# Substitutions in an antibody Fv against a LytTR family protein

The starting design was an antibody Fv aimed at a LytTR family transcriptional regulator DNA-binding domain-containing protein from Eubacteriales. The structures were computed, not measured, as was every verdict on whether a change strengthened, weakened or preserved binding.

Target: MVENNVESVRENDRYLEAIINRKKRTIPIASIEYVESRGRKIVLHLGCGEMTFYSKISEIEEKLVNNGFVRVHQSFMVRMADISKISRTAIKCGKIEVPVSRRYYGELRKILE

Starting design: VH: QVQLVQSGAEVKKPGSSVKVSCKASGYDFTSNSLHWVRQAPGQGLEWMGWIRPKFGVTQYNEKFKGRVTITADKSTSTAYMELSSLRSEDTAVYYCARPTFLTIYWGQGTTVTVSS VL: DIQMTQSPSSLSASVGDRVTITCKASQNIYGFVAWYQQKPGKAPKSLISSFGDLQSGVPSRFSGSGSGTDFTLTISSLQPEDFATYFCQQSYGRTMTFGQGTKVEIK

The two are predicted to dock like this:
């Protein structure tokens, strides 16, 4: 009986790919707590460290939106499962609180019914 | 250039507390977590905890349950580690550290000696 | 917590020898392992960052390899200045954990 390796391909859908230090890297999406944009760079906030690379937050959004993340601000994405409170100006996610911009607030309210 | 400059060596008696400072420069202090790691003489590295200065959020090694407190002052870009109820086995060099993807930047270390 | 089991605890080798040091993680850490060199009385010095990247100014005789749970630091041709203790460290989890260290003695 021959076993198929198809399941390894499905695991790749749970990774973020980025160019960091001139090399292609694969970052498990499960390791990302929240995403921050600082200038032309993205900062991935992980469990006990940060990973920084050149990219646009809109490109990261495309990759993460179907993986449990939501954009809450021009400069922030958070994991939906971690959201505990939302107001017009801020959202609490786990132990952190990030700003919410007006552009994203309406969509967030629909998600959090 | 990233620098982490720690306060000077301390000699303490058992049962007292010590508070070690770590002043950061050369980066945005709120952009990264800051960690405390200690090393007893002849021993390995032991992680104590971290703080995210932007939010004041901390995570601690359970070994130190209730004895360690890590704080940060954003206005001075300085982190602090306070260890209470000191014992002789707390004699160690205490380091602050800032991990990045590319490296960990280490403070120079602060020797804390706990003796009668 | 993710445990890092480092081996050996010590070794003796001659100048020119190939030295390997291993670390085994208690779970997959996705390449989030770093390697440090520490000389007596000094803070640790980064050698290899996550994903095996050699730090600036570190000689090319140092390399890191591995995946999943098994990781190796290699010194291809040991030099007198490589007498030190070496540590692995994981940064995948919410805690930072270190291997116990490997003391390399030059014979």
């Amino acid at each position: 009986m021959v076993e198929n390796n198809v399941e390894s391909v499905r695991e790749n859908d749970r990774y973020l790919e980025a160019i960091i230090n001139r090399k292609k890297r694969t970052i498990p999406i499960a390791s990302i707590e929240y995403v921050e944009s600082r200038g032309r760079k993205i900062v991935l906030h992980l469990g006990c460290g940060e990973m920084t690379f050149y990219s646009k937050i809109s490109e990261i959004e495309e990759k993460l939106v179907n993986n449990g993340f939501v954009r809450v601000h021009q400069s922030f994405m958070v994991r939906m499962a971690d959201i505990s409170k939302i107001s017009r100006t801020a959202i609490k996610c786990g132990k952190i609180e990030v700003p919410v911009s007006r552009r994203y607030y309406g969509e967030l309210r629909k998600i959090l019914e | 250039q990233v620098q982490l400059v720690q306060s000077g060596a301390e000699v303490k008696k058992p049962g007292s507390s010590v508070k070690v400072s770590c002043k950061a420069s050369g980066y945005d202090f709120t952009s990264n977590s800051l960690h405390w790691v200690r090393q007893a003489p002849g021993q390995g590295l032991e992680w104590m905890g971290w703080i995210r200065p932007k939010f004041g959020v901390t995570q601690y090694n359970e070994k130190f349950k209730g004895r360690v407190t890590i704080t940060a002052d954003k206005s001075t870009s300085t982190a602090y580690m306070e260890l209470s109820s000191l014992r002789s086995e707390d004699t160690a060099v205490y380091y602050c550290a800032r991990p990045t993807f590319l490296t960990i930047y280490w403070g120079q270390g602060t020797t804390v000696t706990v003796s009668s | 917590d993710i445990q890092m089991t480092q081996s050996p605890s010590s070794l003796s080798a001659s100048v020119g020898d190939r030295v390997t040091i291993t670390c085994k993680a208690s779970q997959n850490i996705y390449g989030f392992v770093a390697w440090y060199q520490q000389k007596p009385g000094k803070a640790p010095k980064s050698l290899i960052s996550s994903f095996g990247d050699l730090q600036s100014g570190v000689p090319s005789r140092f390399s890191g390899s591995g995946s999943g749970t098994d990781f190796t630091l290699t010194i291809s041709s040991l030099q007198p200045e490589d007498f030190a203790t070496y540590f692995c460290q994981q940064s995948y989890g919410r805690t930072m954990t270190f291997g116990q260290g490997t003391k390399v003695e030059i014979k």

Heavy- and light-chain residues carry the prefixes H: and L:, target residues carry none, and numbering is sequential along each chain. Each mutant is compared with its parent, the best design up to that point.

The Fv sat around the target's Leu46–Gly49 loop and the strand that follows it. H:His35, H:Trp50 and L:Gly93 met Cys48, while H:Asn32 and H:Ser33 hydrogen-bonded to Glu50. Aromatic side chains covered Ile20, Pro28, Met51 and Ile96, and salt bridges reached Lys23, Arg25, Glu33 and Arg38.

## H:S31H

H:S31H yielded a binder predicted to grip the target less firmly than the parent, which was kept. H:Ser31, in CDR-H1, had rested against Arg38. The histidine mutant could not be placed reliably on the target, leaving the cause unclear.

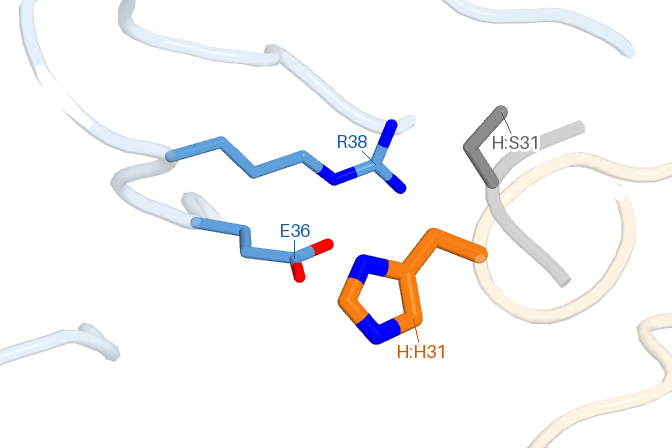
H:S31H near Glu36 and Arg38, with the old side chain in gray, the new one in orange and target residues in blue. These views use one predicted model apiece and draw its polar contacts as dashes; the text goes by what most predictions agree on, which may be fewer bonds.

## L:F32N and L:F51L

With L:F32N and L:F51L, predicted binding went down sharply, and both were dropped. L:Phe32 had covered Pro28, Leu46 and Met51, and L:Phe51 also touched Met51. No dependable pose emerged, but removing both rings plausibly left this hydrophobic patch poorly covered.

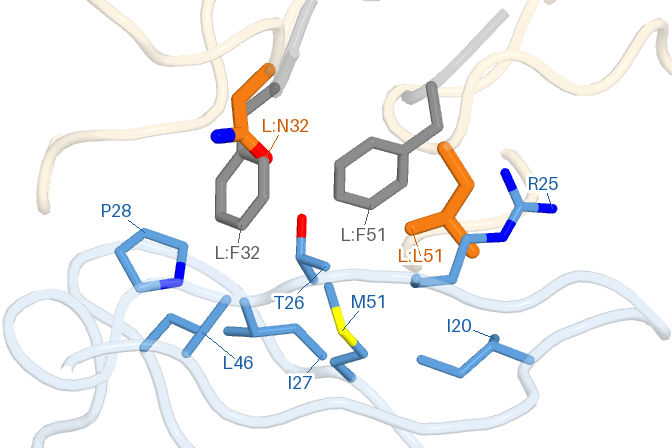
L:F32N and L:F51L laid onto the parent's pose, near Arg25, Pro28, Leu46 and Met51.

## H:R52K and L:Y30H

Once H:R52K and L:Y30H were in place, the Fv was predicted to bind more tightly, and it became the parent. In CDR-H2, H:Arg52 had paired with Glu33 and the Leu46 backbone; lysine formed a salt bridge with Glu50 instead. L:His30 lay against Pro28 as tyrosine had, and the H:Thr58 backbone gained a hydrogen bond to Lys95. The new charge pairing may have helped, though neither substitution was tested alone.

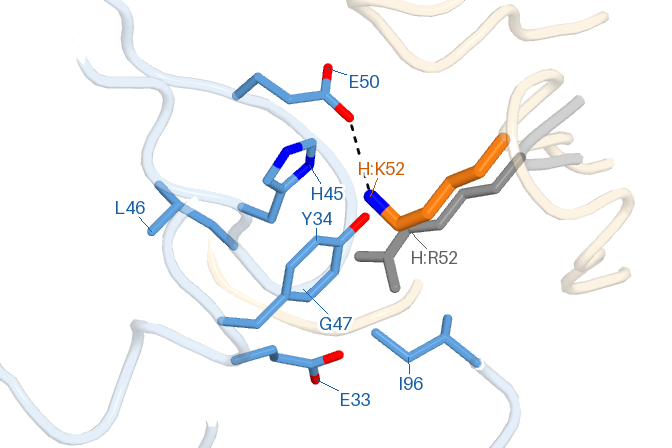
H:R52K with Glu33, Leu46 and Glu50.

## H:S31H in the H:Lys52, L:His30 background

Carrying H:S31H, this parent was expected to attach about as firmly as before, so serine stayed. Histidine kept the contact with Arg38 and added a backbone hydrogen bond, but H:Asp28 and H:Thr30 lost their bonds to that arginine. The changes may have cancelled out. Evidently, a substitution's effect can depend on its background.

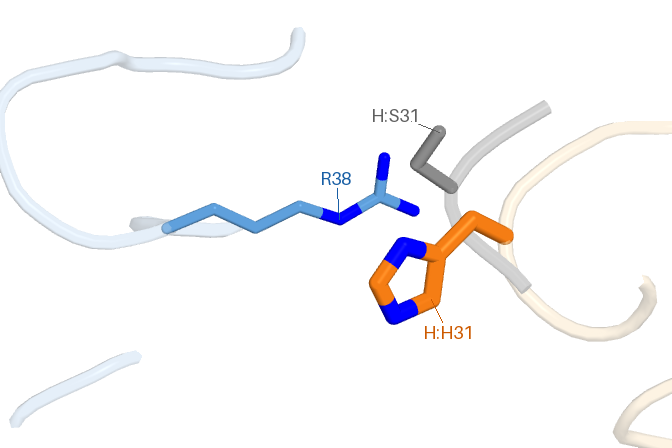
H:S31H beside Arg38.

## H:F55V and H:F101N

The modelled grip of the H:F55V, H:F101N mutant tightened, and both were carried forward. H:Phe55 had lain across Tyr34 and Ile96–Val98, whereas valine made no lasting contact. In CDR-H3, H:Phe101 had touched Ile20, Arg25 and Met51. Asparagine kept Ile20, reached Thr52, and hydrogen-bonded to Asn21 and the Thr52 backbone. H:Lys54 also gained a salt bridge with Glu36.

An amide suits exposed backbone along a strand, which could explain the gain, although the two substitutions share the credit.

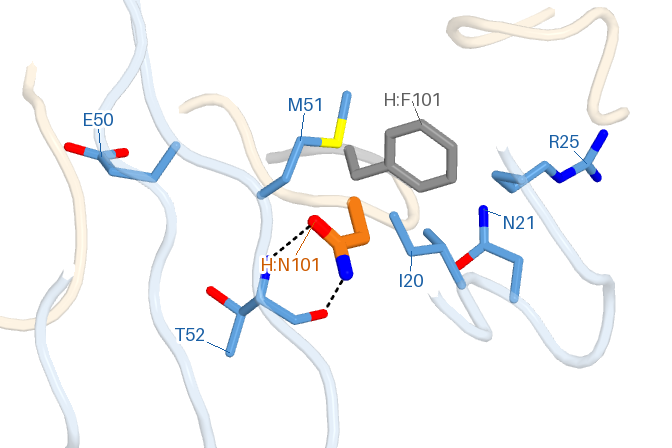
H:F101N with Ile20, Asn21, Met51 and Thr52.

## H:S33N and L:R94L

H:S33N with L:R94L gave a binder predicted to hold about as firmly as the parent, and neither was kept. H:Asn33 traded serine's side-chain hydrogen bond to Glu50 for one to the Cys48 backbone. In CDR-L3, leucine gave up the Glu33 salt bridge and leaned on Gly47. That bridge therefore seemed dispensable, at least alongside H:Asn33.

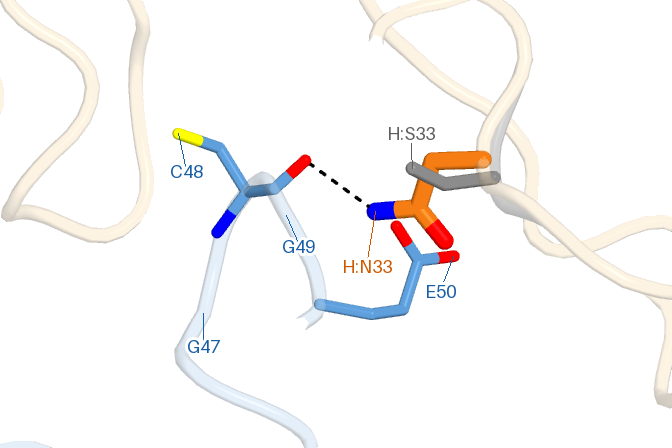
H:S33N beside Gly47, Cys48, Gly49 and Glu50.

## H:T30S and L:Y92R

When H:T30S and L:Y92R were made, computed binding fell, and the parent stood. H:Ser30 lost threonine's backbone hydrogen bond to Arg38. L:Tyr92 had packed against Pro28 and the target's Ser31, while arginine only grazed Ser31 and Leu46. A flexible, charged chain is probably a poor substitute for a ring against proline, though either change could have contributed.

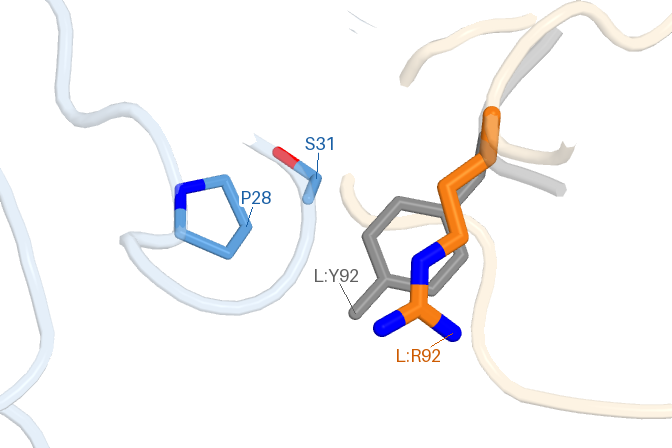
L:Y92R near the target's Pro28 and Ser31.

## H:N101K

With H:N101K, the Fv was predicted to bind far more loosely, so asparagine stayed. Lysine lost the hydrogen bonds to Asn21 and Thr52 and merely brushed Ile20 and Thr52. Both light-chain phenylalanines also slipped off Ile27. This single substitution suggested that a long, positive side chain fits badly where the compact amide had nestled.

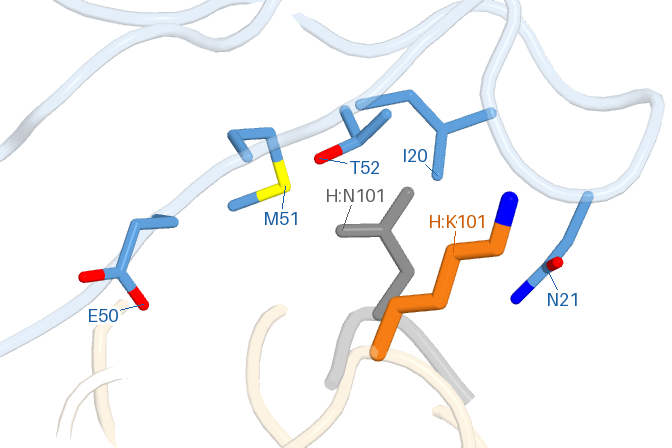
H:N101K with Ile20, Asn21 and Thr52.

## H:S33H

Carrying H:S33H, the binder was expected to attach more firmly, and it became the parent. Histidine preserved serine's backbone and side-chain hydrogen bonds to Glu50 while adding packing against Cys48, Gly49 and Glu50. The ring apparently filled space along the loop without sacrificing the polar anchor.

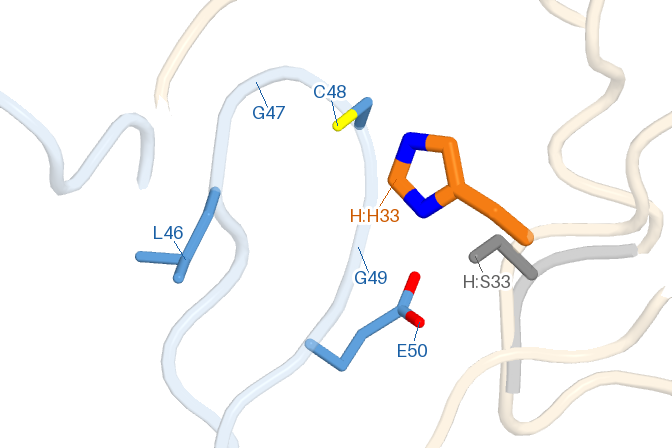
H:S33H against Cys48, Gly49 and Glu50.

## H:P99Y

The predicted grip of the H:P99Y mutant neither tightened nor loosened, and proline was retained. This CDR-H3 residue had scarcely reached Cys48, whereas tyrosine packed against Cys48 and Gly49. However, H:Trp50 came off Cys48, and H:Asn101 lost Ile20 and Met51. The extra bulk seemed mainly to redistribute contacts.

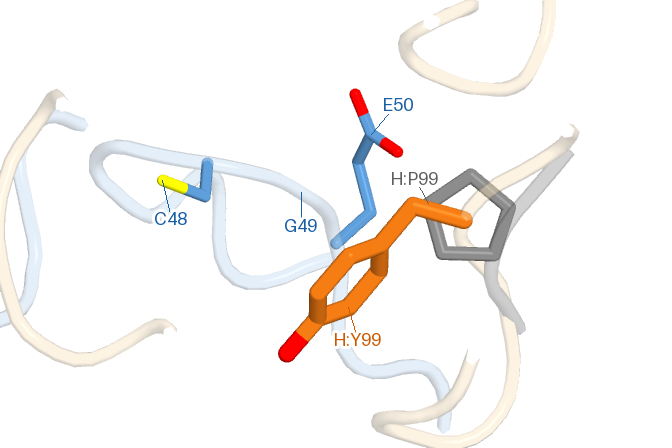
H:P99Y beside Cys48, Gly49 and Glu50.

## H:K54R and H:P99Y

H:K54R with H:P99Y produced a binder whose modelled grip roughly matched the parent's, and both were set aside. H:Arg54 lost lysine's salt bridge with Glu36 and remained near the like-charged Arg38. H:Tyr99 behaved as before. Since tyrosine alone had been neutral, the Glu36 bridge appeared to matter little.

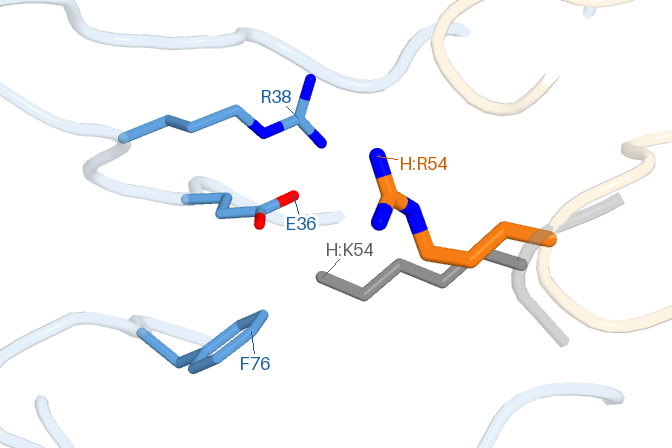
H:K54R near Glu36, Arg38 and Phe76.

## H:V55Y and H:P99Y

With H:V55Y and H:P99Y, predicted binding stayed put, as did the parent. Valine had only skimmed Ile96; H:Tyr55 packed against Ile96 and Glu97 and hydrogen-bonded to the Glu97 backbone. H:Tyr99 again met Cys48 and Gly49. Meanwhile, the H:Lys54–Glu36 and H:Thr58–Lys95 interactions disappeared, perhaps offsetting what the restored ring offered.

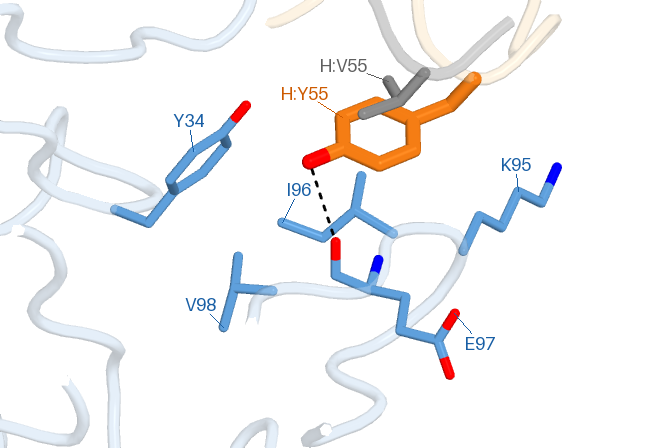
H:V55Y with Tyr34, Lys95, Ile96 and Glu97.

## L:F51Y and L:R94Y

Once L:F51Y and L:R94Y were introduced, the Fv was predicted to bind more loosely, and both were discarded. In CDR-L2, the added hydroxyl reached the Glu50 backbone, but the ring kept only Met51, losing its packing on Arg25 and Ile27. L:Tyr94 replaced the Glu33 salt bridge with a hydrogen bond and packing. Because leucine had been tolerated at L:94 in an earlier pair, the shifted L:51 ring is a reasonable but unproven suspect.

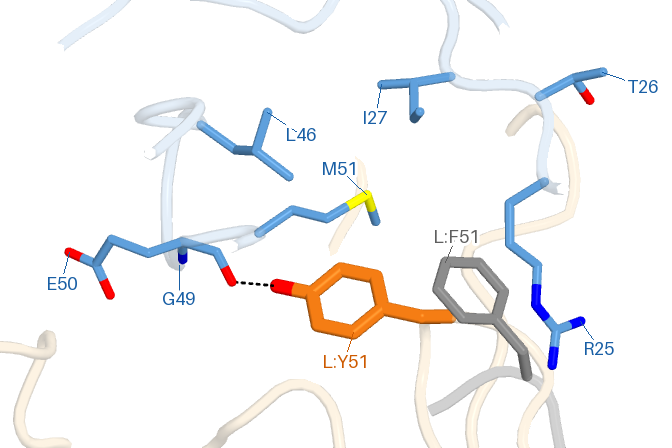
L:F51Y with Arg25, Ile27, Glu50 and Met51.

## L:S91L and L:G93K

Carrying L:S91L and L:G93K, the binder was expected to attach less firmly, so the parent remained. Leucine touched Cys48 more fully than serine had. L:Lys93, however, lost glycine's backbone-to-backbone hydrogen bond with Cys48 and made only glancing contact with the loop. Glycine may permit a close approach that side chains obstruct.

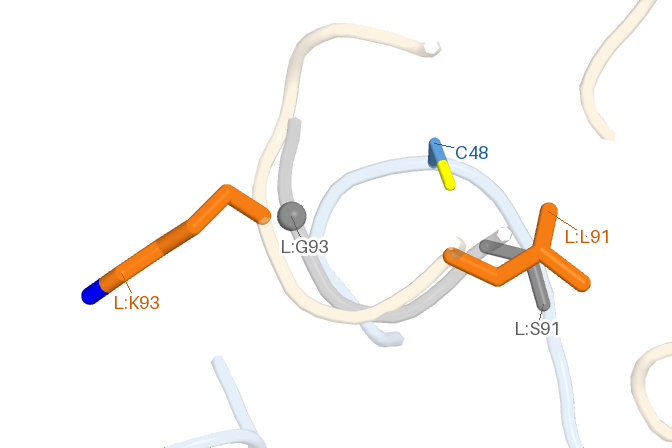
L:G93K and L:S91L around Cys48.

## H:N32L and H:N101S

The computed grip of the H:N32L, H:N101S mutant loosened, and neither was kept. Leucine touched Glu50 but could not reproduce asparagine's hydrogen bond. H:Ser101 retained Met51 while losing Ile20 and Thr52, probably because it was too short. H:Lys52 also lost its Glu50 salt bridge, although H:Arg98 gained one. Either substitution could have been costly.

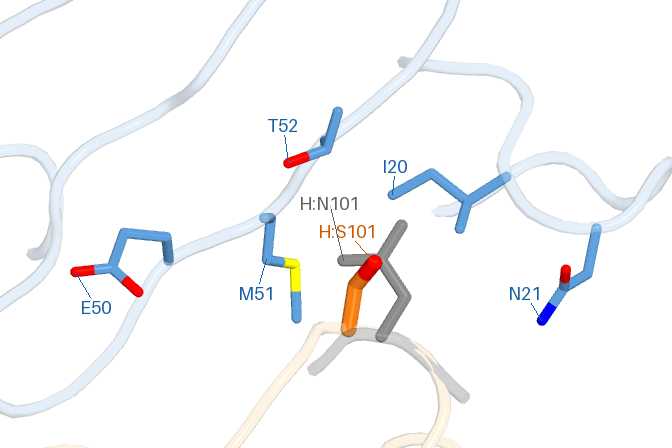
H:N101S with Ile20, Met51 and Thr52.

## L:S91E and L:G93S

L:S91E with L:G93S yielded a binder predicted to grip far less firmly, and the parent stood. The original residues had both bordered Cys48, but the mutant's placement was too uncertain to interpret. Losing glycine, bringing a charge against the loop, or both could have been responsible.

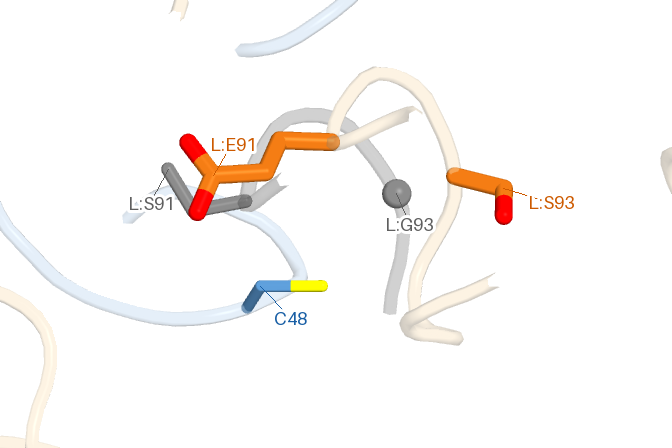
L:G93S and L:S91E around Cys48.

## The final design

The best design was the H:S33H mutant, which also carried H:R52K, H:F55V, H:F101N and L:Y30H. It was predicted to bind far better than the starting Fv, with a confidently modelled interface.

Final design: VH: QVQLVQSGAEVKKPGSSVKVSCKASGYDFTSNHLHWVRQAPGQGLEWMGWIKPKVGVTQYNEKFKGRVTITADKSTSTAYMELSSLRSEDTAVYYCARPTNLTIYWGQGTTVTVSS VL: DIQMTQSPSSLSASVGDRVTITCKASQNIHGFVAWYQQKPGKAPKSLISSFGDLQSGVPSRFSGSGSGTDFTLTISSLQPEDFATYFCQQSYGRTMTFGQGTKVEIK

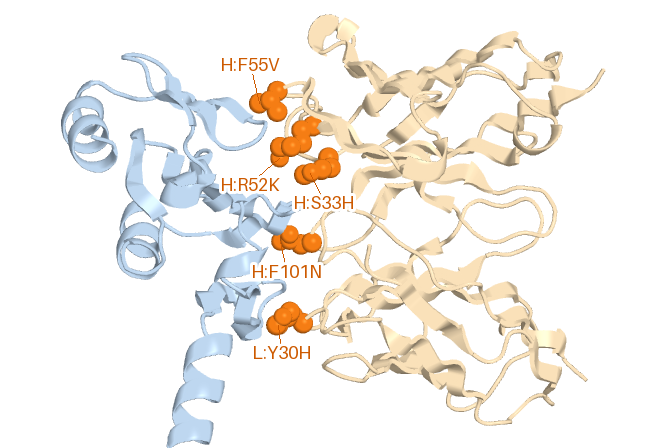
The final complex, with the target in pale blue, the binder in pale orange and side chains that differ from the start as orange spheres.

## What this target wants from a binder

The predictions favor a close fit around Cys48 and polar partners for Glu50. Histidine at H:33 supplied both, supported by H:His35, H:Trp50 and L:Gly93 at Cys48, and by H:Asn32 and H:Lys52 at Glu50. At H:101, they favor asparagine, which was compact yet reached the Thr52 backbone. They also favor rings over the Ile27, Pro28 and Met51 patch: phenylalanine at L:32 and L:51, tyrosine at L:92 and histidine at L:30.

Extra bulk at H:55 or H:99 brought no predicted gain, and the salt bridges from H:54 and L:94 looked negotiable. The clearest thing to avoid is lysine at H:101. Paired substitutions also argue against stripping the light-chain rings, shortening H:101 to serine, or replacing L:Ser91 and L:Gly93 with larger residues.